The target was a protein from Phocaeicola that contains an RNA polymerase alpha subunit C-terminal domain; the sequence used here may be just one domain of it. The site lay on a short helix and neighboring loops, and took in the chain's tail.

Target sequence: MGIVEKKLRTMAIRALCQGGFMKVNWCMRNEVKYTIESINVEVLIGTPDEDFKKYRGVGDKVLVEILKIRDKVKSLYNYD

Starting nanobody (VHH): QVQLQESGGGLEQPGGSLRLSCATSGVTSSIFLVGWYRQAPGKQRELVATFTRSGTIVYADFVEGRFTISRDNAKNTVYLQMNGLRPEDTAVYYCHAVRYDSSTRKFYHYWGQGTQVTVSS

The two are predicted to dock like this:
């Protein structure tokens, strides 16, 4: 994963934390460790794609990273 | 497909109450989420309240205990009881549903036409 992709992924995780979808267990800026709040998994999956743009710093490129994370969450919870 | 029809919007004074209804029809057995969004002029659409598939209710922070989402499964209807209305609650309120189709393995989004809530200043 290149430097630009790591920055976009970090911004996506921060936005999902702002939205209450993730909890960062460790503040490790080089590699973020997180857990998905179980109460918010279904809301994360059911949020319209463009609605993530309300969070600070989320444009088209960061949105793509958010949707990649959501796809991983779908797979983890057997919605793939 | 899922069809959604809102009703119950109107004009209220600050501190007043309204009850919104969303009648759902079509393929309702596979509903993943159902709830309410709102959009004020010039603002982005925002979640108000939703039922999750697991039976959990999620409210936006701005609700601050003033709104209550409920459902009547026999009538396939979702309600939003709005108390303590404020001018900033003025918006078009949309019913929103998400359906998971196990055959396509995809999530589908459905929106009602919206119902206007206006709270005078």
């Amino acid at each position: 994963m290149g430097i630009v992709e790591k920055k976009l992924r970090t911004m996506a995780i921060r936005a999902l934390c702002q939205g209450g979808f993730m909890k960062v267990n460790w503040c490790m800026r080089n590699e973020v460790k997180y857990t998905i709040e179980s109460i918010n998994v279904e809301v994360l999956i059911g949020t319209p794609d463009e609605d993530f743009k309300k969070y600070r710093g989320v444009g088209d490129k960061v949105l793509v990273e958010i949707l990649k994370i959501r796809d991983k969450v779908k797979s983890l919870y057997n919605y793939d | 497909q899922v069809q959604l029809q809102e009703s119950g919007g109107g004009l209220e004074q600050p501190g007043g109450s309204l009850r919104l209804s969303c009648a759902t029809s079509g393929v309702t057995s596979s509903i993943f989420l159902v709830g309410w969004y709102r959009q004020a002029p010039g603002k982005q659409r925002e979640l108000v309240a939703t039922f999750t598939r697991s039976g959990t209710i999620v409210y936006a922070d701005f609700v601050e205990g003033r709104f209550t989402i409920s459902r009547d499964n026999a009538k396939n209807t979702v309600y939003l009881q709005m108390n303590g209305l404020r001018p900033e609650d003025t918006a078009v309120y949309y019913c929103h549903a998400v359906r998971y189709d196990s055959s396509t393995r995809k999530f589908y989004h459905y929106w009602g036409q919206g119902t206007q809530v206006t709270v005078s200043s």

Residues are numbered sequentially along each chain, not by an antibody scheme. Every structure and outcome here reflects how a prediction model saw the interface, not a laboratory measurement.

At the start, the nanobody's CDR2 hydrogen-bonded to the target's Glu42, while CDR1 lay against that residue, Ile45 and Gly46. CDR3 reached from the target's Pro48 to Tyr79 and Asp80 in the tail. Each round mutated the baseline, meaning the best design so far, and was compared with it.

## Round 1: positions 52 and 98

Thr52Ser/Val98Ala was favored by the calculation and became the baseline. In CDR2, Ser52 kept threonine's hydrogen bond to the target's Glu42, and in CDR3, Ala98 still rested on the target's Gly46. Nearby, binder Phe32 traded target Tyr79 for Gly46, and binder Leu33 traded Glu42 for Val43. Trimming both side chains may have let the nanobody settle more snugly on the helix.

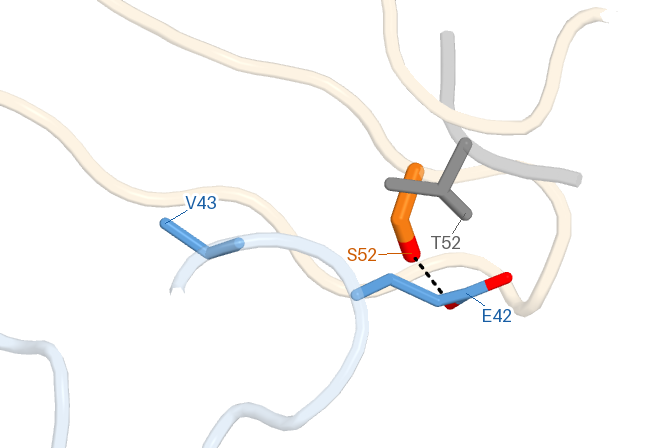
Thr52Ser near target Glu42 and Val43, with the old side chain gray, the new one orange and target residues blue. The close-ups each come from a single predicted structure, whose polar contacts are dashed; the discussion ignores those that don't recur across predictions.

## Round 2: positions 54 and 100

The calculation favored Ser54Asn/Tyr100His, and both mutations were carried forward. Asn54 in CDR2 kept its backbone hydrogen bond to target Glu42, with packing replacing serine's side-chain bond. His100 in CDR3, like the tyrosine, lay against target Tyr79 and bonded to its backbone. Binder Arg53 gained a backbone bond to Glu42 and binder Thr56 met target Val43, so a better-seated CDR2 may explain the gain.

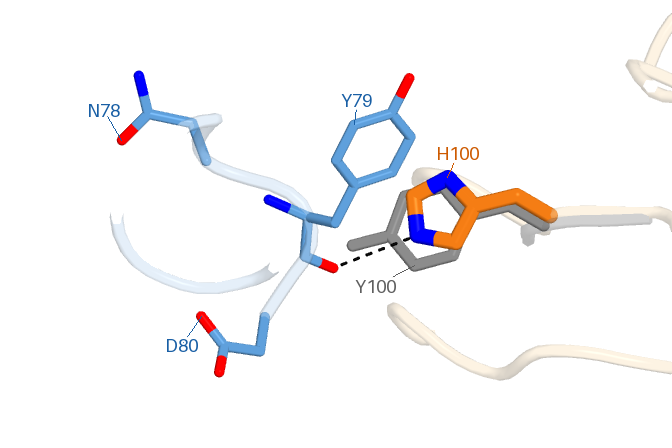
Tyr100His beside target Asn78, Tyr79 and Asp80.

## Round 3: positions 54 and 56

Asn54Ser/Thr56Arg was strongly disfavored. Ser54 recovered its side-chain bond to target Glu42, and Arg56, also in CDR2, bonded to target Asn40 and the Ile39 backbone. But threonine's packing on target Asn40 and Val43 vanished, as did binder Thr50's contact with Val43 and binder Arg53's backbone bond. The new hydrogen bonds apparently could not make up for a disturbed fit.

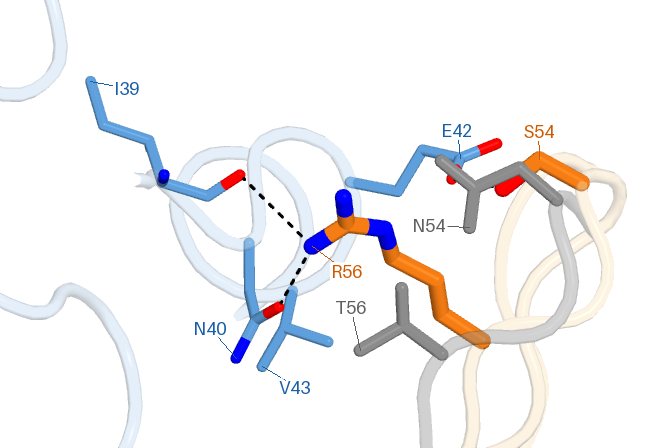
Thr56Arg and Asn54Ser with target Ile39, Asn40, Glu42 and Val43.

## Round 4: positions 107 and 109

Phe107Trp/His109Val fell well below the baseline in the calculation, and the model could not place the nanobody reliably. In CDR3, Phe107 had nestled among the target's Ile45, Lys74 and Tyr79, while His109 covered Gly46 and Pro48. Tryptophan may have been too bulky, valine too short, or both.

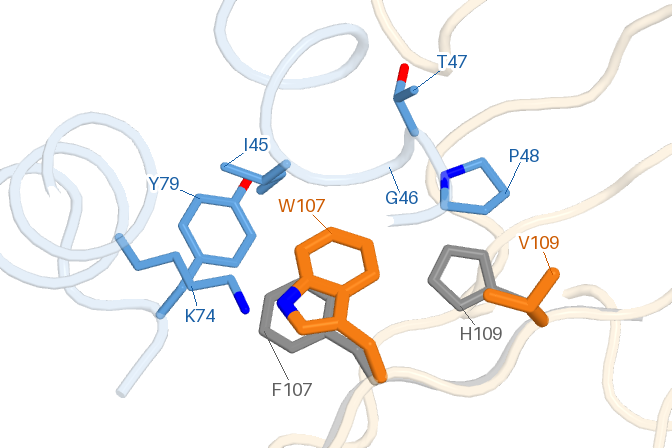
Phe107Trp/His109Val overlaid on the earlier design's pose, near target Ile45, Gly46, Pro48, Lys74 and Tyr79.

## Round 5: positions 33 and 105

The calculation heavily disfavored Leu33Phe/Arg105Gln and gave no dependable binding pose. Leu33 in CDR1 had sat on target Val43 and Gly46, where a rigid ring might not fit. Arg105 in CDR3 had bonded to the backbone of target Asn78 and Asp80, a span probably harder for the shorter, neutral glutamine.

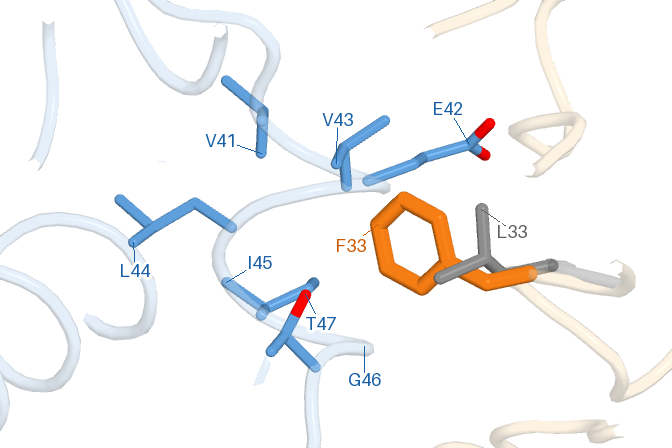
Leu33Phe superimposed on the earlier pose, beside the target stretch from Val41 to Thr47.

## Round 6: positions 33 and 107

Leu33Phe/Phe107Trp was also strongly disfavored, with the docking left uncertain. Both mutations added bulk against the target helix, at Val43 and Gly46 for the first and Ile45 for the second. Crowding was a plausible cause, though neither was tested alone.

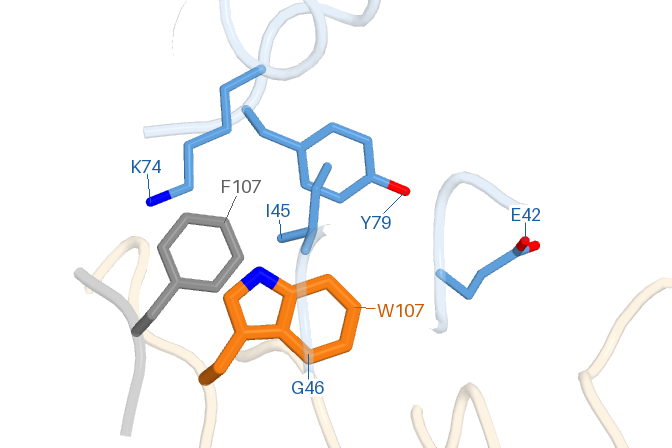
Phe107Trp with target Glu42, Ile45, Gly46, Lys74 and Tyr79.

## Round 7: positions 52 and 96

For Ser52Asn/His96Tyr, the verdict was sharply unfavorable, and no trustworthy complex emerged. Ser52 had offered a compact hydroxyl to target Glu42, and His96 in CDR3 had leaned on target Pro48. Each replacement kept the general chemistry, polar or aromatic, but may have needed more room than was available.

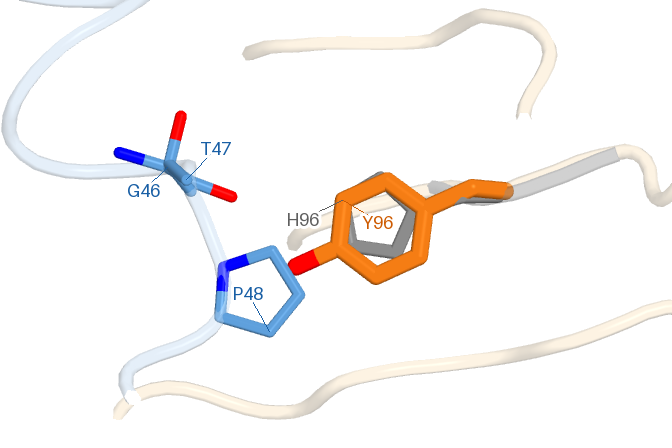
His96Tyr laid onto the earlier pose, by target Gly46, Thr47 and Pro48.

## Round 8: positions 56 and 109

Thr56Phe/His109Glu was disfavored by a wide margin. Phe56 touched target Ile39 instead of Asn40 and Val43, and binder Thr50 also lost Val43. Glu109 only grazed target Pro48 and left Gly46, although framework Tyr37 picked up Pro48. A carboxylate was probably a poor substitute for a flat ring on this uncharged patch.

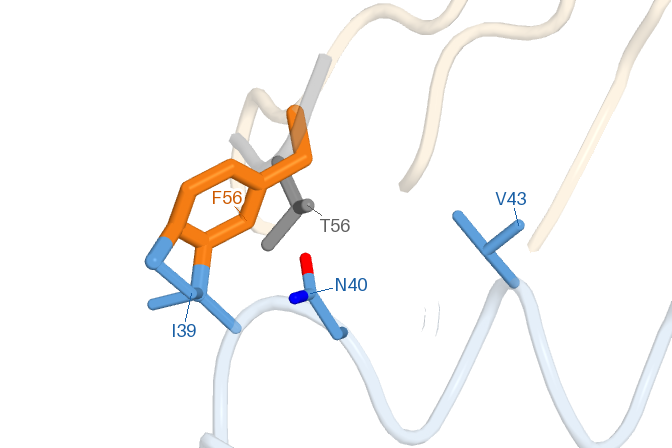
Thr56Phe near target Ile39, Asn40 and Val43.

## Round 9: positions 32 and 107

The calculation strongly disfavored Phe32Trp/Phe107Ala, which had no reliable placement. The two phenylalanines had shared the target's Ile45, with Phe32 also covering Glu42 and Gly46. Enlarging one ring while removing the other probably spoiled this hydrophobic cluster.

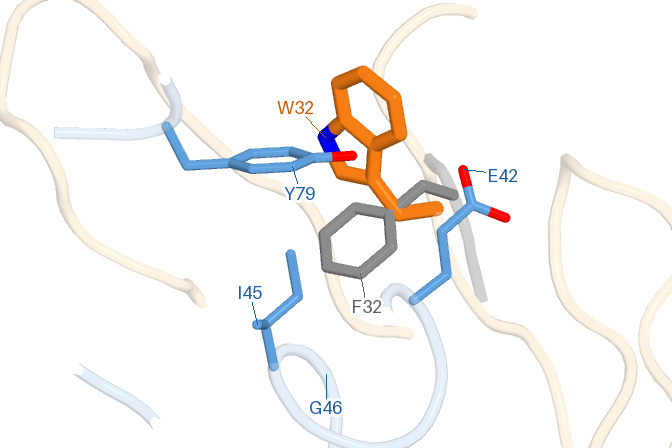
Phe32Trp overlaid on the earlier pose, with target Glu42, Ile45, Gly46 and Tyr79.

## Round 10: positions 32 and 50

Phe32Tyr/Thr50Arg was markedly disfavored, and its position on the target was unresolved. Tyrosine added a hydroxyl to the ring that had lain on the target helix. Arginine put a long, charged side chain where Thr50 of CDR2 had touched target Val43. Either polar group could have been costly to bury.

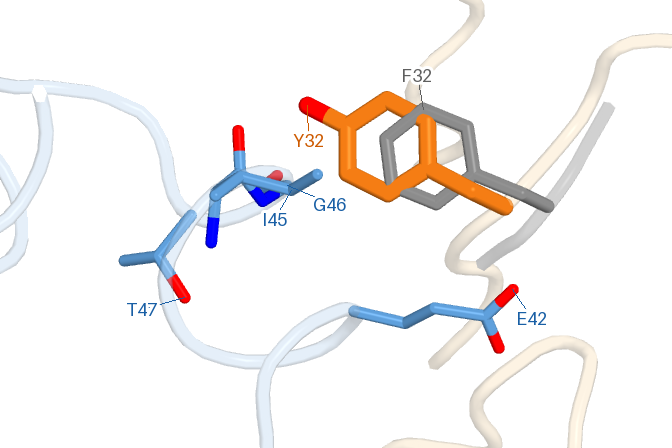
Phe32Tyr placed on the earlier pose, beside target Glu42, Ile45, Gly46 and Thr47.

## Round 11: positions 54 and 105

With Asn54Ala/Arg105Gln, the calculation turned strongly against the design. Ala54 kept the backbone bond to target Glu42 but not the packing. Gln105 made no lasting contact, and binder His100 lost its bond to the target's Tyr79 backbone. Binder Thr50 slipped off target Val43 too, suggesting a looser hold on both helix and tail.

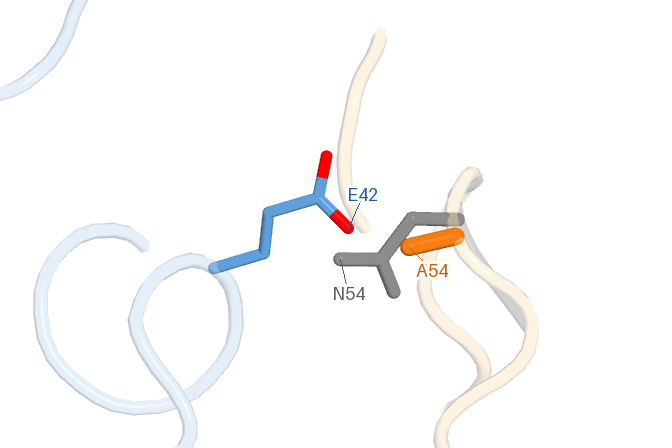
Asn54Ala next to target Glu42.

## Round 12: positions 105 and 109

Arg105Tyr/His109Gln was heavily disfavored. Tyr105 still touched target Asp80 but made neither of arginine's backbone bonds. Gln109 stayed on target Pro48 and bonded to the Gly46 backbone instead of packing there, while binder Thr50 again lost target Val43. The new bond seemingly did not repay those losses.

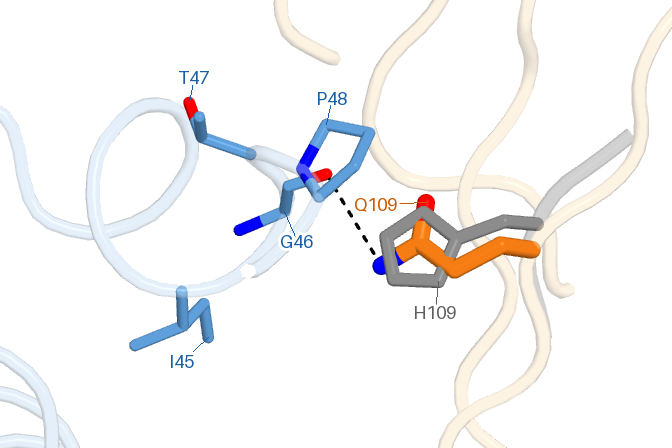
His109Gln with target Ile45, Gly46, Thr47 and Pro48.

## Round 13: positions 32 and 56

The calculation disfavored Phe32Asn/Thr56Asp by a large margin. Asn32 exchanged the ring's broad packing for a hydrogen bond to target Glu42, while binder Ser52 lost its own bond to that residue. Asp56 kept target Asn40 but not Val43. Both mutations gave up nonpolar contact, and the added negative charge may have sat poorly near Glu42.

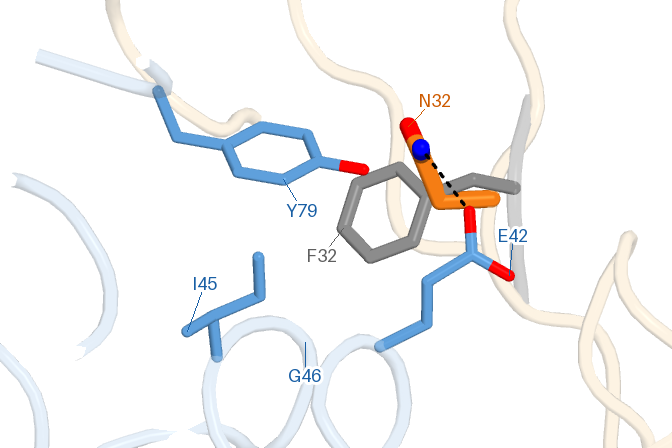
Phe32Asn among target Glu42, Ile45, Gly46 and Tyr79.

## Round 14: positions 52 and 100

Ser52Thr/His100Tyr, which restored two starting residues, was strongly disfavored. Thr52 contacted target Glu42 as serine had, while Tyr100 touched target Tyr79 without bonding to its backbone. Binder Phe32 and Arg53 gained contact with Tyr79, but binder Thr50, Asn54 and Thr56 each lost a contact. Tyrosine had made that backbone bond after round 1, so a shift of the whole interface seemed likelier than a limitation of the side chain.

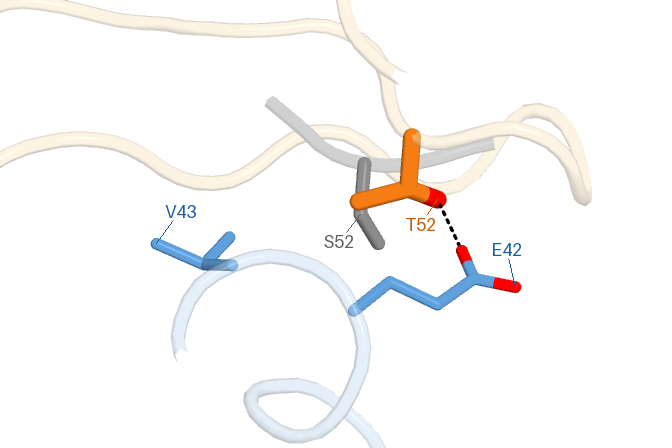
Ser52Thr beside target Glu42 and Val43.

## Round 15: positions 32 and 53

Phe32Trp/Arg53Gly proved deeply unfavorable in the calculation, which settled on no credible pose. Arg53 in CDR2 had held target Glu42 by both a backbone bond and a salt bridge. Glycine removed the charge and may have loosened the loop, while tryptophan again enlarged the ring against the helix.

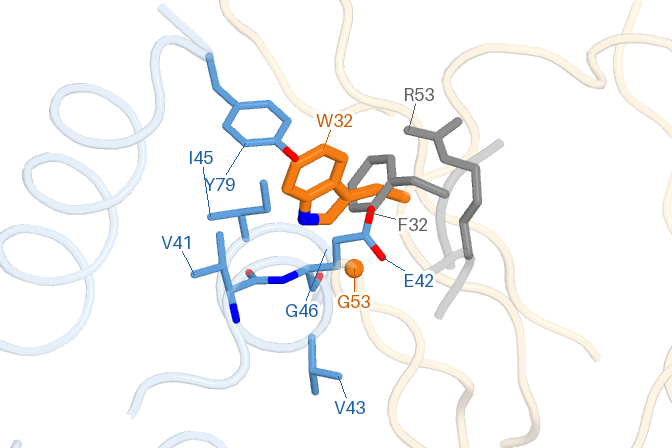
Phe32Trp/Arg53Gly overlaid on the earlier pose, with target Glu42, Val43, Ile45, Gly46 and Tyr79.

## Round 16: positions 105 and 107

Arg105Lys/Phe107Asp was disfavored, though less severely than the earlier setbacks. Lys105 merely brushed target Asp80, without arginine's backbone bonds. Asp107 abandoned the ring's packing but formed a salt bridge with target Lys74, and binder His100 gained a bond to Asp80. These polar contacts may have offset part of the loss.

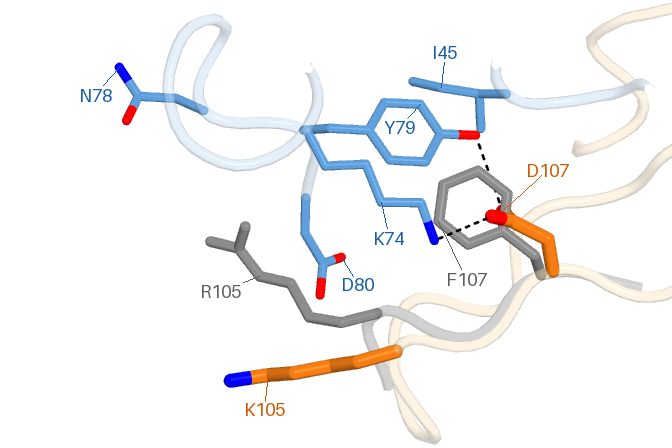
Phe107Asp and Arg105Lys near target Ile45, Lys74, Asn78, Tyr79 and Asp80.

## Round 17: positions 54 and 109

The calculation strongly disfavored Asn54Arg/His109Tyr. Arg54 added a salt bridge to target Glu42, and Tyr109 bonded to target Lys74 and the Ile45 backbone, though it left Pro48. Meanwhile binder Thr50, Thr56 and Ala98 lost their contacts with target Val43, Asn40 and Gly46, respectively. The larger side chains may have formed their bonds at the expense of close packing.

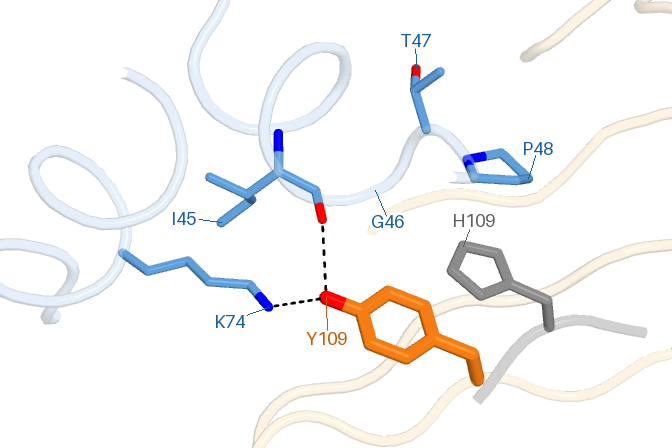
His109Tyr with target Ile45, Gly46, Thr47, Pro48 and Lys74.

## Round 18: positions 54 and 98

Asn54Arg/Ala98Ile was disfavored by a long way, and the model could not dock it convincingly. Arg54 had been compatible with a defined pose in round 17, which cast some suspicion on isoleucine. Where Ala98 had faced target Gly46, a larger branched side chain could have held the two surfaces apart.

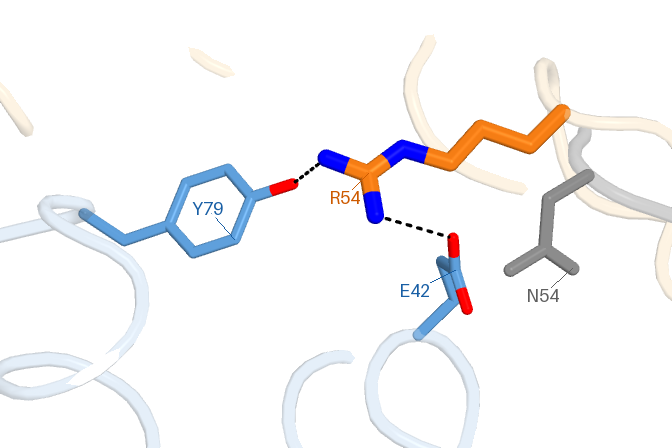
Asn54Arg with target Glu42 and Tyr79.

## Round 19: positions 32 and 52

Phe32Trp/Ser52Asn was strongly disfavored by the calculation and yielded no reliable arrangement. Both original residues had touched target Glu42, and both replacements were larger. Each had also appeared in other variants that lacked a clear pose, consistent with limited room here.

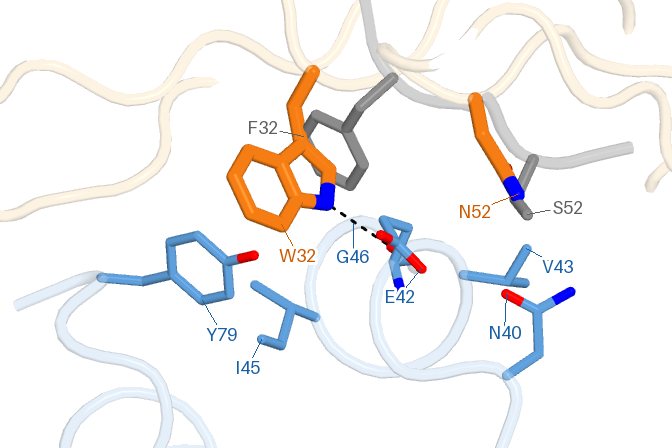
Phe32Trp and Ser52Asn near target Asn40, Glu42, Val43, Ile45, Gly46 and Tyr79.

## What the target wants

The best design was the baseline set in round 2, carrying Thr52Ser/Ser54Asn/Val98Ala/Tyr100His. The calculation favored it strongly over the start, and its interface was predicted with confidence.

Final sequence: QVQLQESGGGLEQPGGSLRLSCATSGVTSSIFLVGWYRQAPGKQRELVATFSRNGTIVYADFVEGRFTISRDNAKNTVYLQMNGLRPEDTAVYYCHAARHDSSTRKFYHYWGQGTQVTVSS

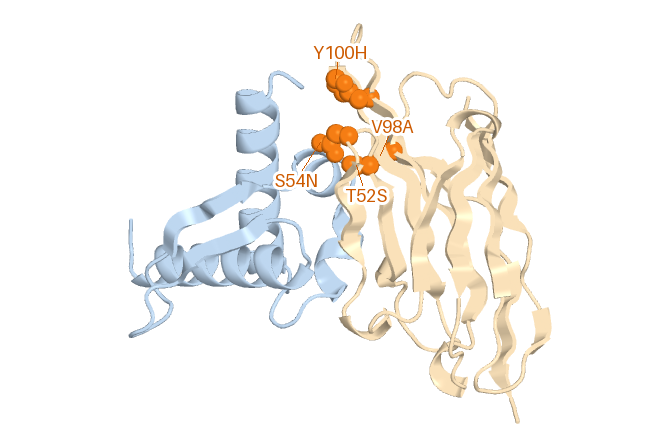
The final complex, with the target pale blue, the binder pale orange and side chains that differ from the start as orange spheres.

Because mutations came in pairs, preferences at single positions remain inferences. Around the target's Glu42, the predictions favored a small hydroxyl at binder position 52, with Arg53 and Asn54 supplying backbone bonds and Arg53 a salt bridge. The target's Val43 suited modest side chains: binder Leu33, Thr50, Thr56 and Val58.

Target Ile45 was best matched by phenylalanines at binder positions 32 and 107. Over target Gly46 and Pro48, the preferred design used a small Ala98 and the flat rings of His96, His109 and Trp111. Binder His100 and Arg105 bonded to the backbone of the target's tail, while framework Arg45, unchanged throughout, paired with target Glu50 and Asp51.

Above all, the predictions favored a close fit. They argued against extra bulk facing the helix, against replacing Arg105, and against trading nonpolar packing for new hydrogen bonds or salt bridges.